The surface this nanobody covers on its target is mostly strand: a mix of small, greasy and polar side chains, with a glutamine from a helix on one side and a short acidic loop on the other. The target is CopZ, a copper resistance protein from Streptococcus, and the CopZ proteins are best known as small copper chaperones. The structures and binding effects below are all computed, not measured; they are plausible, but they remain predictions.

Target sequence: MQQEIQLAGLSCQNCAHHVEVAFSKLPKVAQVTVNLEDSVAHVDTKEAYSQDQYQEALGPLPYKVVGLAGGK

Starting nanobody: QVQLQESGGGLVQAGGSLRLSCAASGRTDSIKYIGWFRQAPGKEREFVATVFLSNGYVVYADFVKGRFTLSRDNAKNMVYLQMNSLKPEDTAVYYCGANVVFRGYDKAEKYSYWGQGTQVTVSS

Modelled complex:
């Protein structure tokens, strides 16, 4: 299933990479692609994660999860 | 299917304040975020601020520097841009925009719904 995560605070390609690495650590996530221009992470996952779970996965990174869609 | 209406523009002296309002109607439950942009004559629409409706988080353009505050009243489907310490360079038509899908929230070309705009004029 596919989820879209809107992020705030992404300013460069290194930011996109940090998000990809962080979300890929979630056990059910198979693939993460970040579109920097839209500041959206596209996540392929076996189970839907919540907005709070995605924020927690970012840990100390300075990015804010500001929206979630998909997961059906 | 979303309609937006701005209000609150006008003429004000430098150093003054205005509060702009954006009223949303139609399929307001589908809105993901509402943003304010401004356009001076001969310029492109410039990002001012966006509020995300899921958690109330706000992103401001760098030039705002704490002078503007974006807030929301979910019960009334209203978004407010409080503008303080206004300068002549803030003179522009201010537009509110909305999206129902996630795209570049700070990019005018990525917004699907727009109000008609409200003029703000700051005299010296």
């Amino acid at each position: 299933m596919q989820q879209e995560i809107q992020l705030a605070g992404l300013s460069c390609q290194n930011c996109a990479h940090h998000v990809e690495v962080a979300f890929s650590k979630l056990p059910k996530v198979a693939q993460v692609t970040v579109n920097l221009e839209d500041s959206v992470a596209h996540v392929d996952t076996k189970e839907a994660y919540s907005q709070d779970q995605y924020q927690e996965a970012l840990g100390p990174l300075p990015y804010k999860v500001v929206g979630l869609a998909g997961g059906k | 299917q979303v309609q937006l209406q701005e209000s609150g523009g006008g003429l004000v002296q430098a150093g003054g304040s205005l509060r702009l309002s954006c009223a949303a109607s139609g399929r307001t439950d589908s809105i993901k975020y509402i943003g304010w942009f401004r356009q001076a004559p001969g310029k492109e629409r410039e990002f001012v601020a966006t509020v995300f409706l899921s958690n109330g988080y706000v992103v401001y353009a760098d030039f705002v520097k704490g002078r503007f505050t974006l807030s929301r009243d979910n019960a009334k489907n209203m978004v407010y841009l409080q503008m303080n310490s206004l300068k002549p360079e803030d003179t522009a038509v201010y537009y509110c925009g909305a999206n129902v899908v996630f795209r570049g929230y700070d990019k005018a070309e990525k917004y699907s719904y727009w109000g008609q705009g409200t003029q703000v004029t700051v005299s010296s």

Numbering runs straight along each chain, so it won't match the usual antibody schemes. On the target, the strand residues are E4, Q6, L7, A8, S39, V40 and K64 through A69, the helix gives Q51, and the loop gives E37 and D38. On the binder, CDR2 brings F52, S54, N55 and Y57, while CDR3 brings F102, G104, Y105, K107 and K110. F102 covers E4, Q6, G67, L68 and A69, and K110 forms salt bridges with E37 and D38. Each trial changes the best design so far, and a change is kept only if the prediction improves.

### Trial 1: Y105F

The mutation is in CDR3, where the binder's Y105 packs against the target's A8. Phenylalanine keeps the ring and drops the hydroxyl.

If you make Y105F in this binder, binding to the target is predicted to go down. The starting design stays the best design so far. F105 now sits against Q6 instead of A8, and over in CDR2, S54 loses its hydrogen bond to Q51. That lost polar link may be part of the cost.

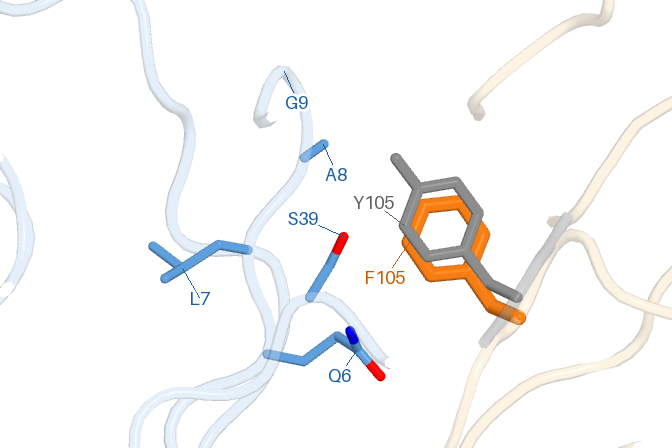
Close-up of Y105F with the old side chain in gray, the new one in orange and target residues Q6, L7, A8, G9 and S39 in blue. Only one of the repeated predictions is pictured each time, with dashes for its possible hydrogen bonds; the description keeps to bonds found in a majority of the models.

### Trial 2: Y33D + G104H + K107Y

Three mutations go in together. In CDR1, Y33 only grazes Q6. In CDR3, G104 makes a backbone hydrogen bond to D38, and K107 packs on E37 while its side chain hydrogen-bonds to that residue's backbone.

Y33D + G104H + K107Y — predicted call: much worse. The starting design is kept. H104 does gain packing on E37, D38 and S39 and keeps the backbone link to D38, R103 adds a backbone hydrogen bond to Q6, and Y105 reaches the backbone of G9. But D33 touches nothing steadily, and Y107 has little contact with E37. Swapping a lysine out and an aspartate in makes the binder more negative, which probably suits an acidic loop poorly, though the trial can't separate the three.

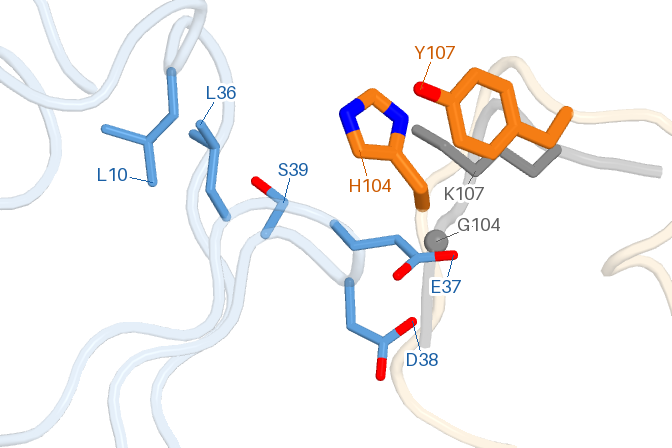
Close-up of G104H and K107Y with target residues L10, L36, E37, D38 and S39.

### Trial 3: S54L + F102Y + Y105F

Y105F returns with two partners. In CDR2, S54 hydrogen-bonds to Q51 and to the backbone of V66. In CDR3, F102 covers E4, Q6, G67, L68 and A69, and Y105 packs on A8.

In simulations of the complex with the target, the S54L + F102Y + Y105F variant is predicted to bind more favorably than the best design so far. All three mutations are carried forward. L54 trades its hydrogen bonds for packing on Q51, V66 and G67. Y102 gives up E4 but hydrogen-bonds to the backbone of L68, and F105 packs on both Q6 and A8. N55 also picks up a hydrogen bond to Q51. The added greasy contact from L54 is a likely contributor, but no single mutation can claim the gain.

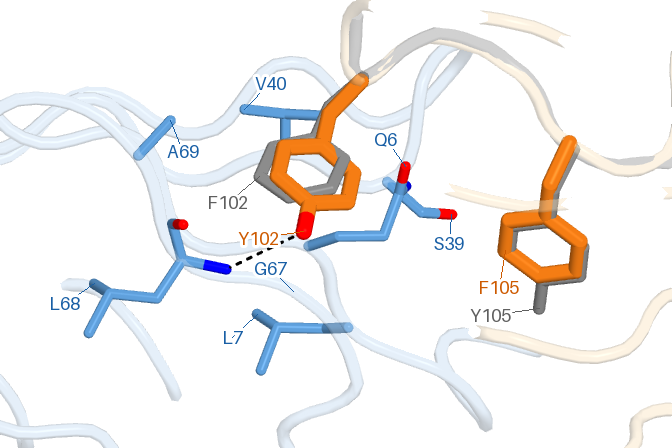
Close-up of F102Y and Y105F with target residues Q6, L7, S39, V40, G67, L68 and A69.

### Trial 4: F52R + L54I + F105W

Two CDR2 positions and one CDR3 position change. F52 packs on Q6 and V66, L54 on Q51, V66 and G67, and F105 on Q6 and A8.

A change is made to the binder: F52R + L54I + F105W. The predicted outcome for binding is a steep decline, so the trial 3 design stays. The model finds no placement it can trust, so there are no new contacts to interpret. Putting a charged arginine where a phenylalanine met V66 is a reasonable suspect, but the other two mutations could matter as well.

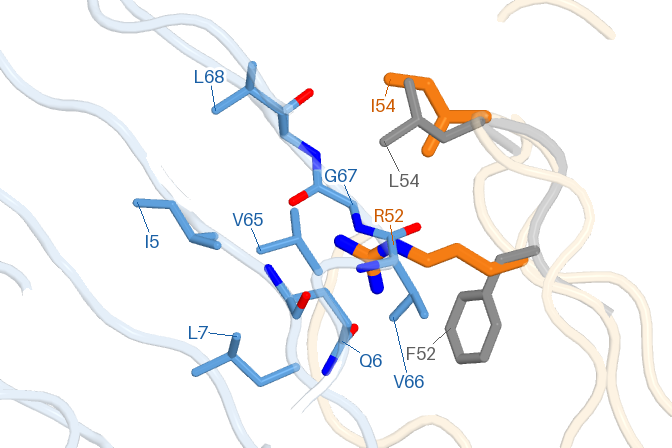
Close-up of F52R and L54I, laid onto the earlier design's pose, with target residues I5, Q6, L7, V65, V66, G67 and L68.

### Trial 5: F52L + Y102V + F105I

Here three aromatic residues become aliphatic. F52 packs on Q6 and V66. Y102 packs on Q6, G67, L68 and A69 and hydrogen-bonds to the backbone of L68. F105 packs on Q6 and A8.

If you make F52L + Y102V + F105I in this binder, binding to the target is predicted to go down sharply. The trial 3 design is still the one to beat. The predicted complex is too uncertain to say where the new side chains land. All three replacements are greasy, so grease alone doesn't seem to be enough; the lost ring surface probably hurts, without showing which ring counts most.

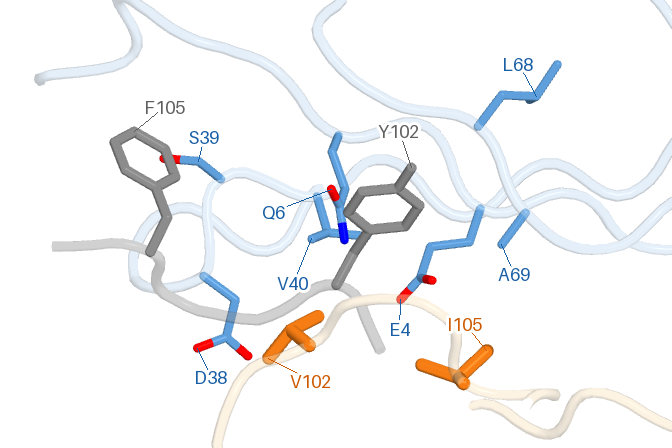
Close-up of Y102V and F105I with target residues E4, Q6, D38, S39, V40, L68 and A69.

### Trial 6: F105A + K107R

Both mutations are in CDR3. F105 packs on Q6 and A8, while K107 packs on E37 and hydrogen-bonds to its backbone.

F105A + K107R — predicted call: much worse. Neither mutation is kept. Again the model is unsure how the two proteins sit together, so the contacts can't be compared. Arginine keeps the positive charge, which makes the loss of F105's bulk the more natural suspect, but the pair was never split.

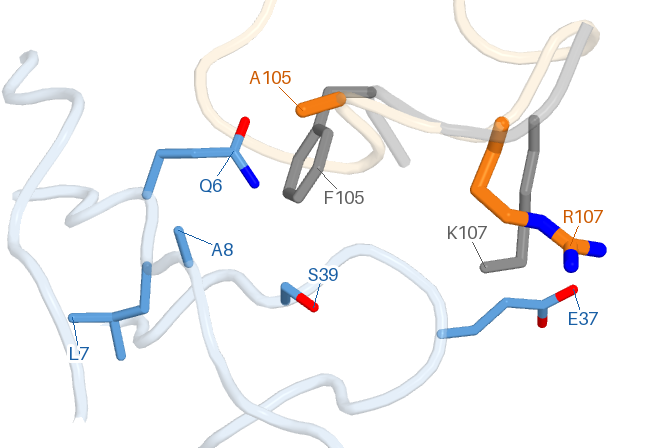
Close-up of F105A and K107R, laid onto the earlier design's pose, with target residues Q6, L7, A8, E37 and S39.

### Trial 7: K32Q

This CDR1 mutation swaps a charged side chain for a neutral polar one. K32 has no steady contact with the target.

In simulations of the complex with the target, the K32Q variant is predicted to bind much less favorably than the best design so far, and K32 stays. Q32 doesn't touch the target either. The one listed difference is that N55, in CDR2, loses its hydrogen bond to Q51. The contacts don't really explain a drop this large.

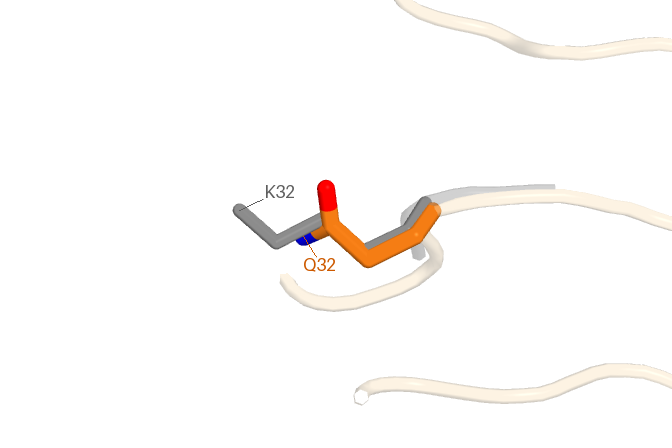
Close-up of K32Q, with no target residue close enough to be drawn.

### Trial 8: G104A

The smallest possible side chain is added in CDR3. G104's contact is a backbone hydrogen bond to D38.

A change is made to the binder: G104A. The predicted outcome for binding is an improvement, and A104 joins the best design so far. The backbone link to D38 survives, and R103 now packs on D38 too. There are losses: F52 lets go of Q6 but still packs on V66, and K107 loses its contacts with E37. Alanine is generally less flexible than glycine, so a steadier loop is one possible reason.

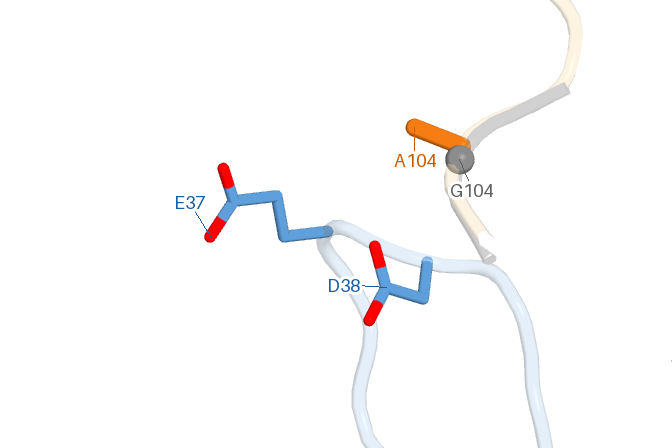
Close-up of G104A with target residues E37 and D38.

### Trial 9: K32Q

The same CDR1 mutation is tried again, now with A104 in place. K32 still has no steady contact with the target.

If you make K32Q in this binder, binding to the target is predicted to go down, though less severely than in trial 7. The trial 8 design stands. Q32 makes no contact, while Y102 actually gains packing on E4 and V40. Nothing in those contacts accounts for the decline.

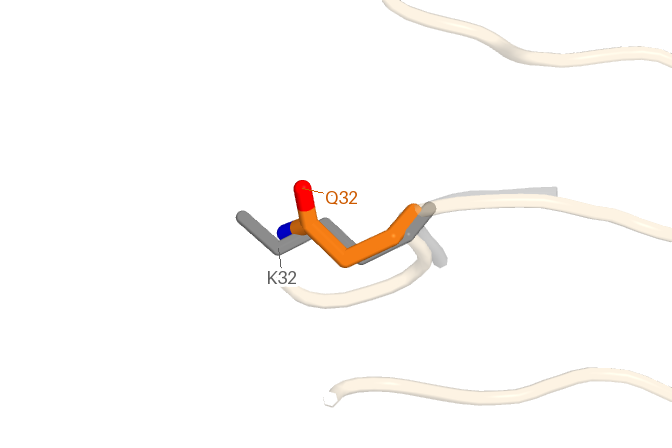
Close-up of K32Q in the A104 design, with no target residue close enough to be drawn.

### Trial 10: Y57F + F105D

Y57, in CDR2, packs on A8, K64 and V66. F105, in CDR3, packs on Q6 and A8. One mutation removes a hydroxyl, and the other replaces a ring with a negative charge.

Y57F + F105D — predicted call: much worse. The trial 8 design is retained. The modelled complex isn't reliable enough to give new contacts. A charged aspartate is a poor replacement for a ring that packed on A8, so it is the likelier culprit, but Y57F isn't cleared.

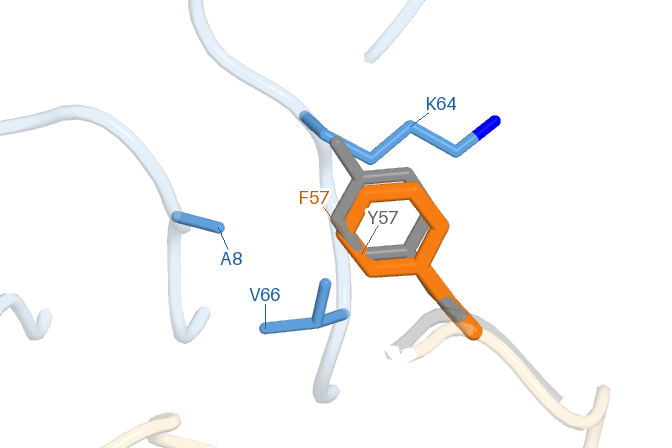
Close-up of Y57F, laid onto the earlier design's pose, with target residues A8, K64 and V66.

### Trial 11: L53S + Y102F

L53, in CDR2, has no steady contact with the target. Y102, in CDR3, packs on Q6, G67, L68 and A69 and hydrogen-bonds to the backbone of L68. Y102F restores the starting residue.

In simulations of the complex with the target, the L53S + Y102F variant is predicted to bind more favorably than the best design so far. Both mutations are kept. S53 still touches nothing, F102 loses the hydrogen bond but regains E4 alongside its other packing, and L54 now reaches L68 as well. The wider greasy contact may help, though the two mutations can't be told apart.

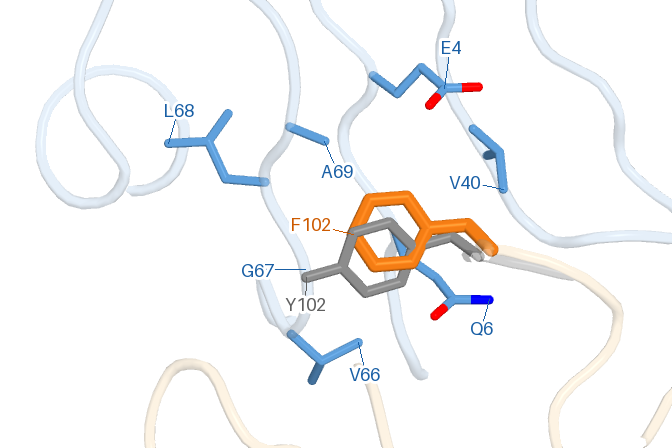
Close-up of Y102F with target residues E4, Q6, V40, V66, G67, L68 and A69.

### Trial 12: F52L

F52L was part of trial 5 and is now tested alone. In the current design, F52 packs on V66.

A change is made to the binder: F52L. The predicted outcome for binding is a large decline, so F52 stays. The model gives no dependable position for L52. Since this is the only mutation, the result points at the position itself: leucine is greasy too, but it lacks the aromatic ring.

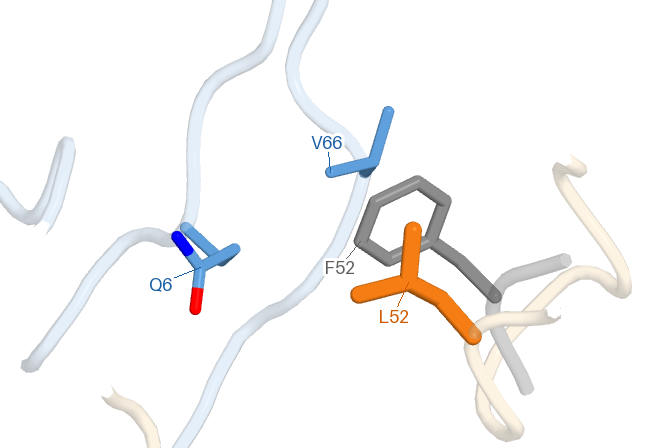
Close-up of F52L with target residues Q6 and V66.

### Trial 13: F52M

The same CDR2 position gets a longer, flexible, non-aromatic side chain. F52 packs on V66.

If you make F52M in this binder, binding to the target is predicted to go down a lot. The trial 11 design holds. This time there is a readable interface: M52 packs on both Q6 and V66, and K110 gains a salt bridge with D38, but N55 loses its hydrogen bond to Q51. More contacts at position 52 don't rescue it, which again suggests that the ring matters.

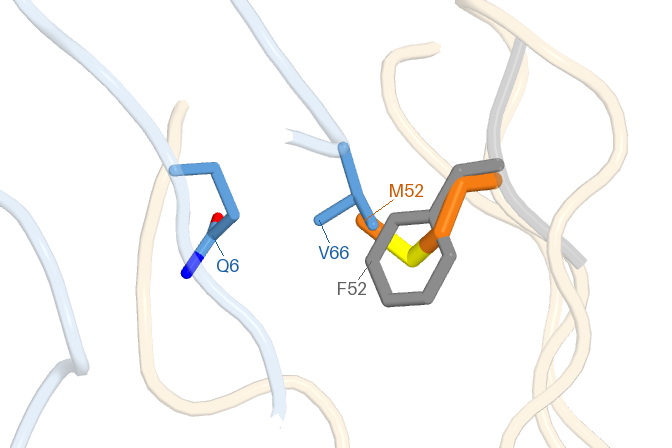
Close-up of F52M with target residues Q6 and V66.

### Trial 14: Y33L + F102I

Y33, in CDR1, only brushes Q6. F102, in CDR3, packs on E4, Q6, G67, L68 and A69. Both aromatics become aliphatic.

Y33L + F102I — predicted call: much worse. Both original residues remain. There is no trustworthy arrangement to read contacts from. F102 had far more contact to lose than Y33, so its missing ring is the likelier cause, but that is an inference from a pair.

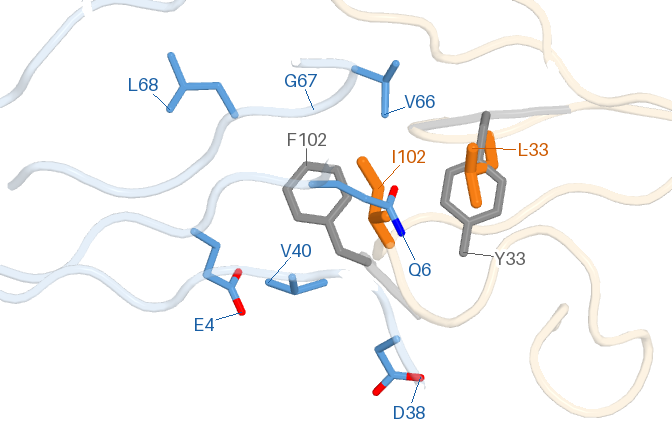
Close-up of F102I and Y33L, laid onto the earlier design's pose, with target residues E4, Q6, D38, V40, V66, G67 and L68.

### Trial 15: N55H + Y57A + K110R

N55, in CDR2, hydrogen-bonds to Q51 and to the backbone of V65. Y57, also in CDR2, packs on A8, K64 and V66. K110, in CDR3, forms a salt bridge with E37.

In simulations of the complex with the target, the N55H + Y57A + K110R variant is predicted to bind much less favorably than the best design so far, which is unchanged. H55 keeps Q51 but loses the V65 backbone, A57 touches only V66, and R110 pairs with D38 instead of E37. F52 regains Q6, while L54 loses Q51, V66 and G67. Shrinking Y57 to alanine removes a lot of surface and probably contributes, but the three can't be separated.

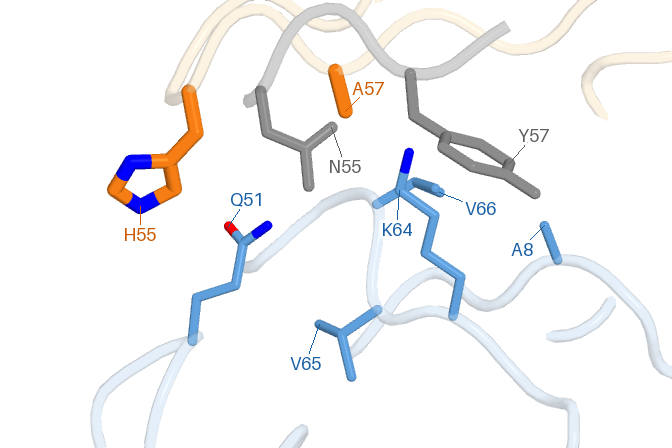
Close-up of N55H and Y57A with target residues A8, Q51, K64, V65 and V66.

### Trial 16: L54V

This CDR2 mutation trims a leucine to a valine. L54 packs on Q51, V66, G67 and L68.

A change is made to the binder: L54V. The predicted outcome for binding is a marked decline, and L54 is kept. V54 still packs on Q51 and V66 but no longer reaches G67 or L68, and N55 loses its hydrogen bond to Q51. The shorter side chain probably just covers less of the target.

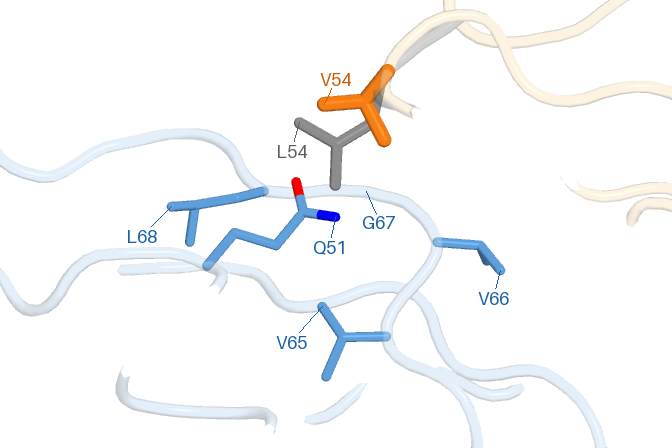
Close-up of L54V with target residues Q51, V65, V66, G67 and L68.

### The final design

The overall best is the trial 11 design, predicted to bind far better than the start. It differs by L53S + S54L + G104A + Y105F; position 102 is back to its original phenylalanine.

Final nanobody: QVQLQESGGGLVQAGGSLRLSCAASGRTDSIKYIGWFRQAPGKEREFVATVFSLNGYVVYADFVKGRFTLSRDNAKNMVYLQMNSLKPEDTAVYYCGANVVFRAFDKAEKYSYWGQGTQVTVSS

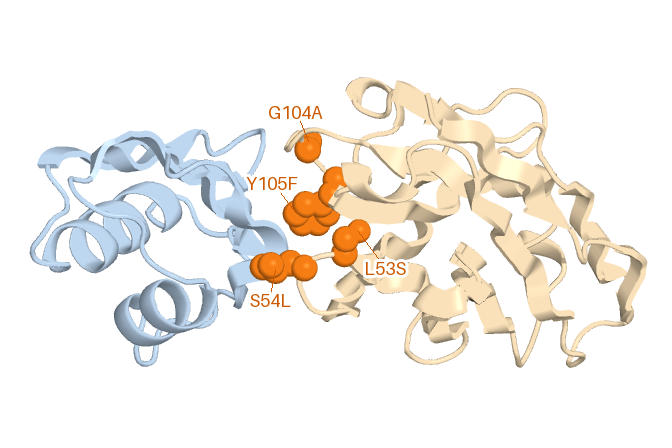
The whole final complex, with the target in pale blue, the binder in pale orange and the side chains that differ from the start as orange spheres.

### What this target wants from a binder

The predictions favor a greasy, well-fitted face against the target's strands. F52 is the clearest case: leucine and methionine each fail there alone, so keep the phenylalanine that meets V66. At 54, leucine came in with a winning group, and valine alone is much worse, so the full leucine length seems worth keeping over Q51, V66, G67 and L68.

At 102, keep an aromatic over Q6, G67, L68 and A69. Phenylalanine and tyrosine both appear in improved designs, while valine and isoleucine appear only in failed combinations. At 105, phenylalanine works in the improved designs, yet Y105F alone hurt the start, so its value seems to depend on its neighbors. Tryptophan, isoleucine, alanine and aspartate all failed there, but always with company.

Around the acidic loop, A104 is favored and keeps the backbone link to D38, and K110 supplies a matching positive charge for E37. Keep N55 for its hydrogen bonds to Q51 and the V65 backbone, and Y57 for its packing on A8, K64 and V66, though neither was tested alone. Leave K32 in place too: its loss hurts twice, for reasons the contacts don't show. Above all, avoid trimming the greasy side chains or placing a charge among them.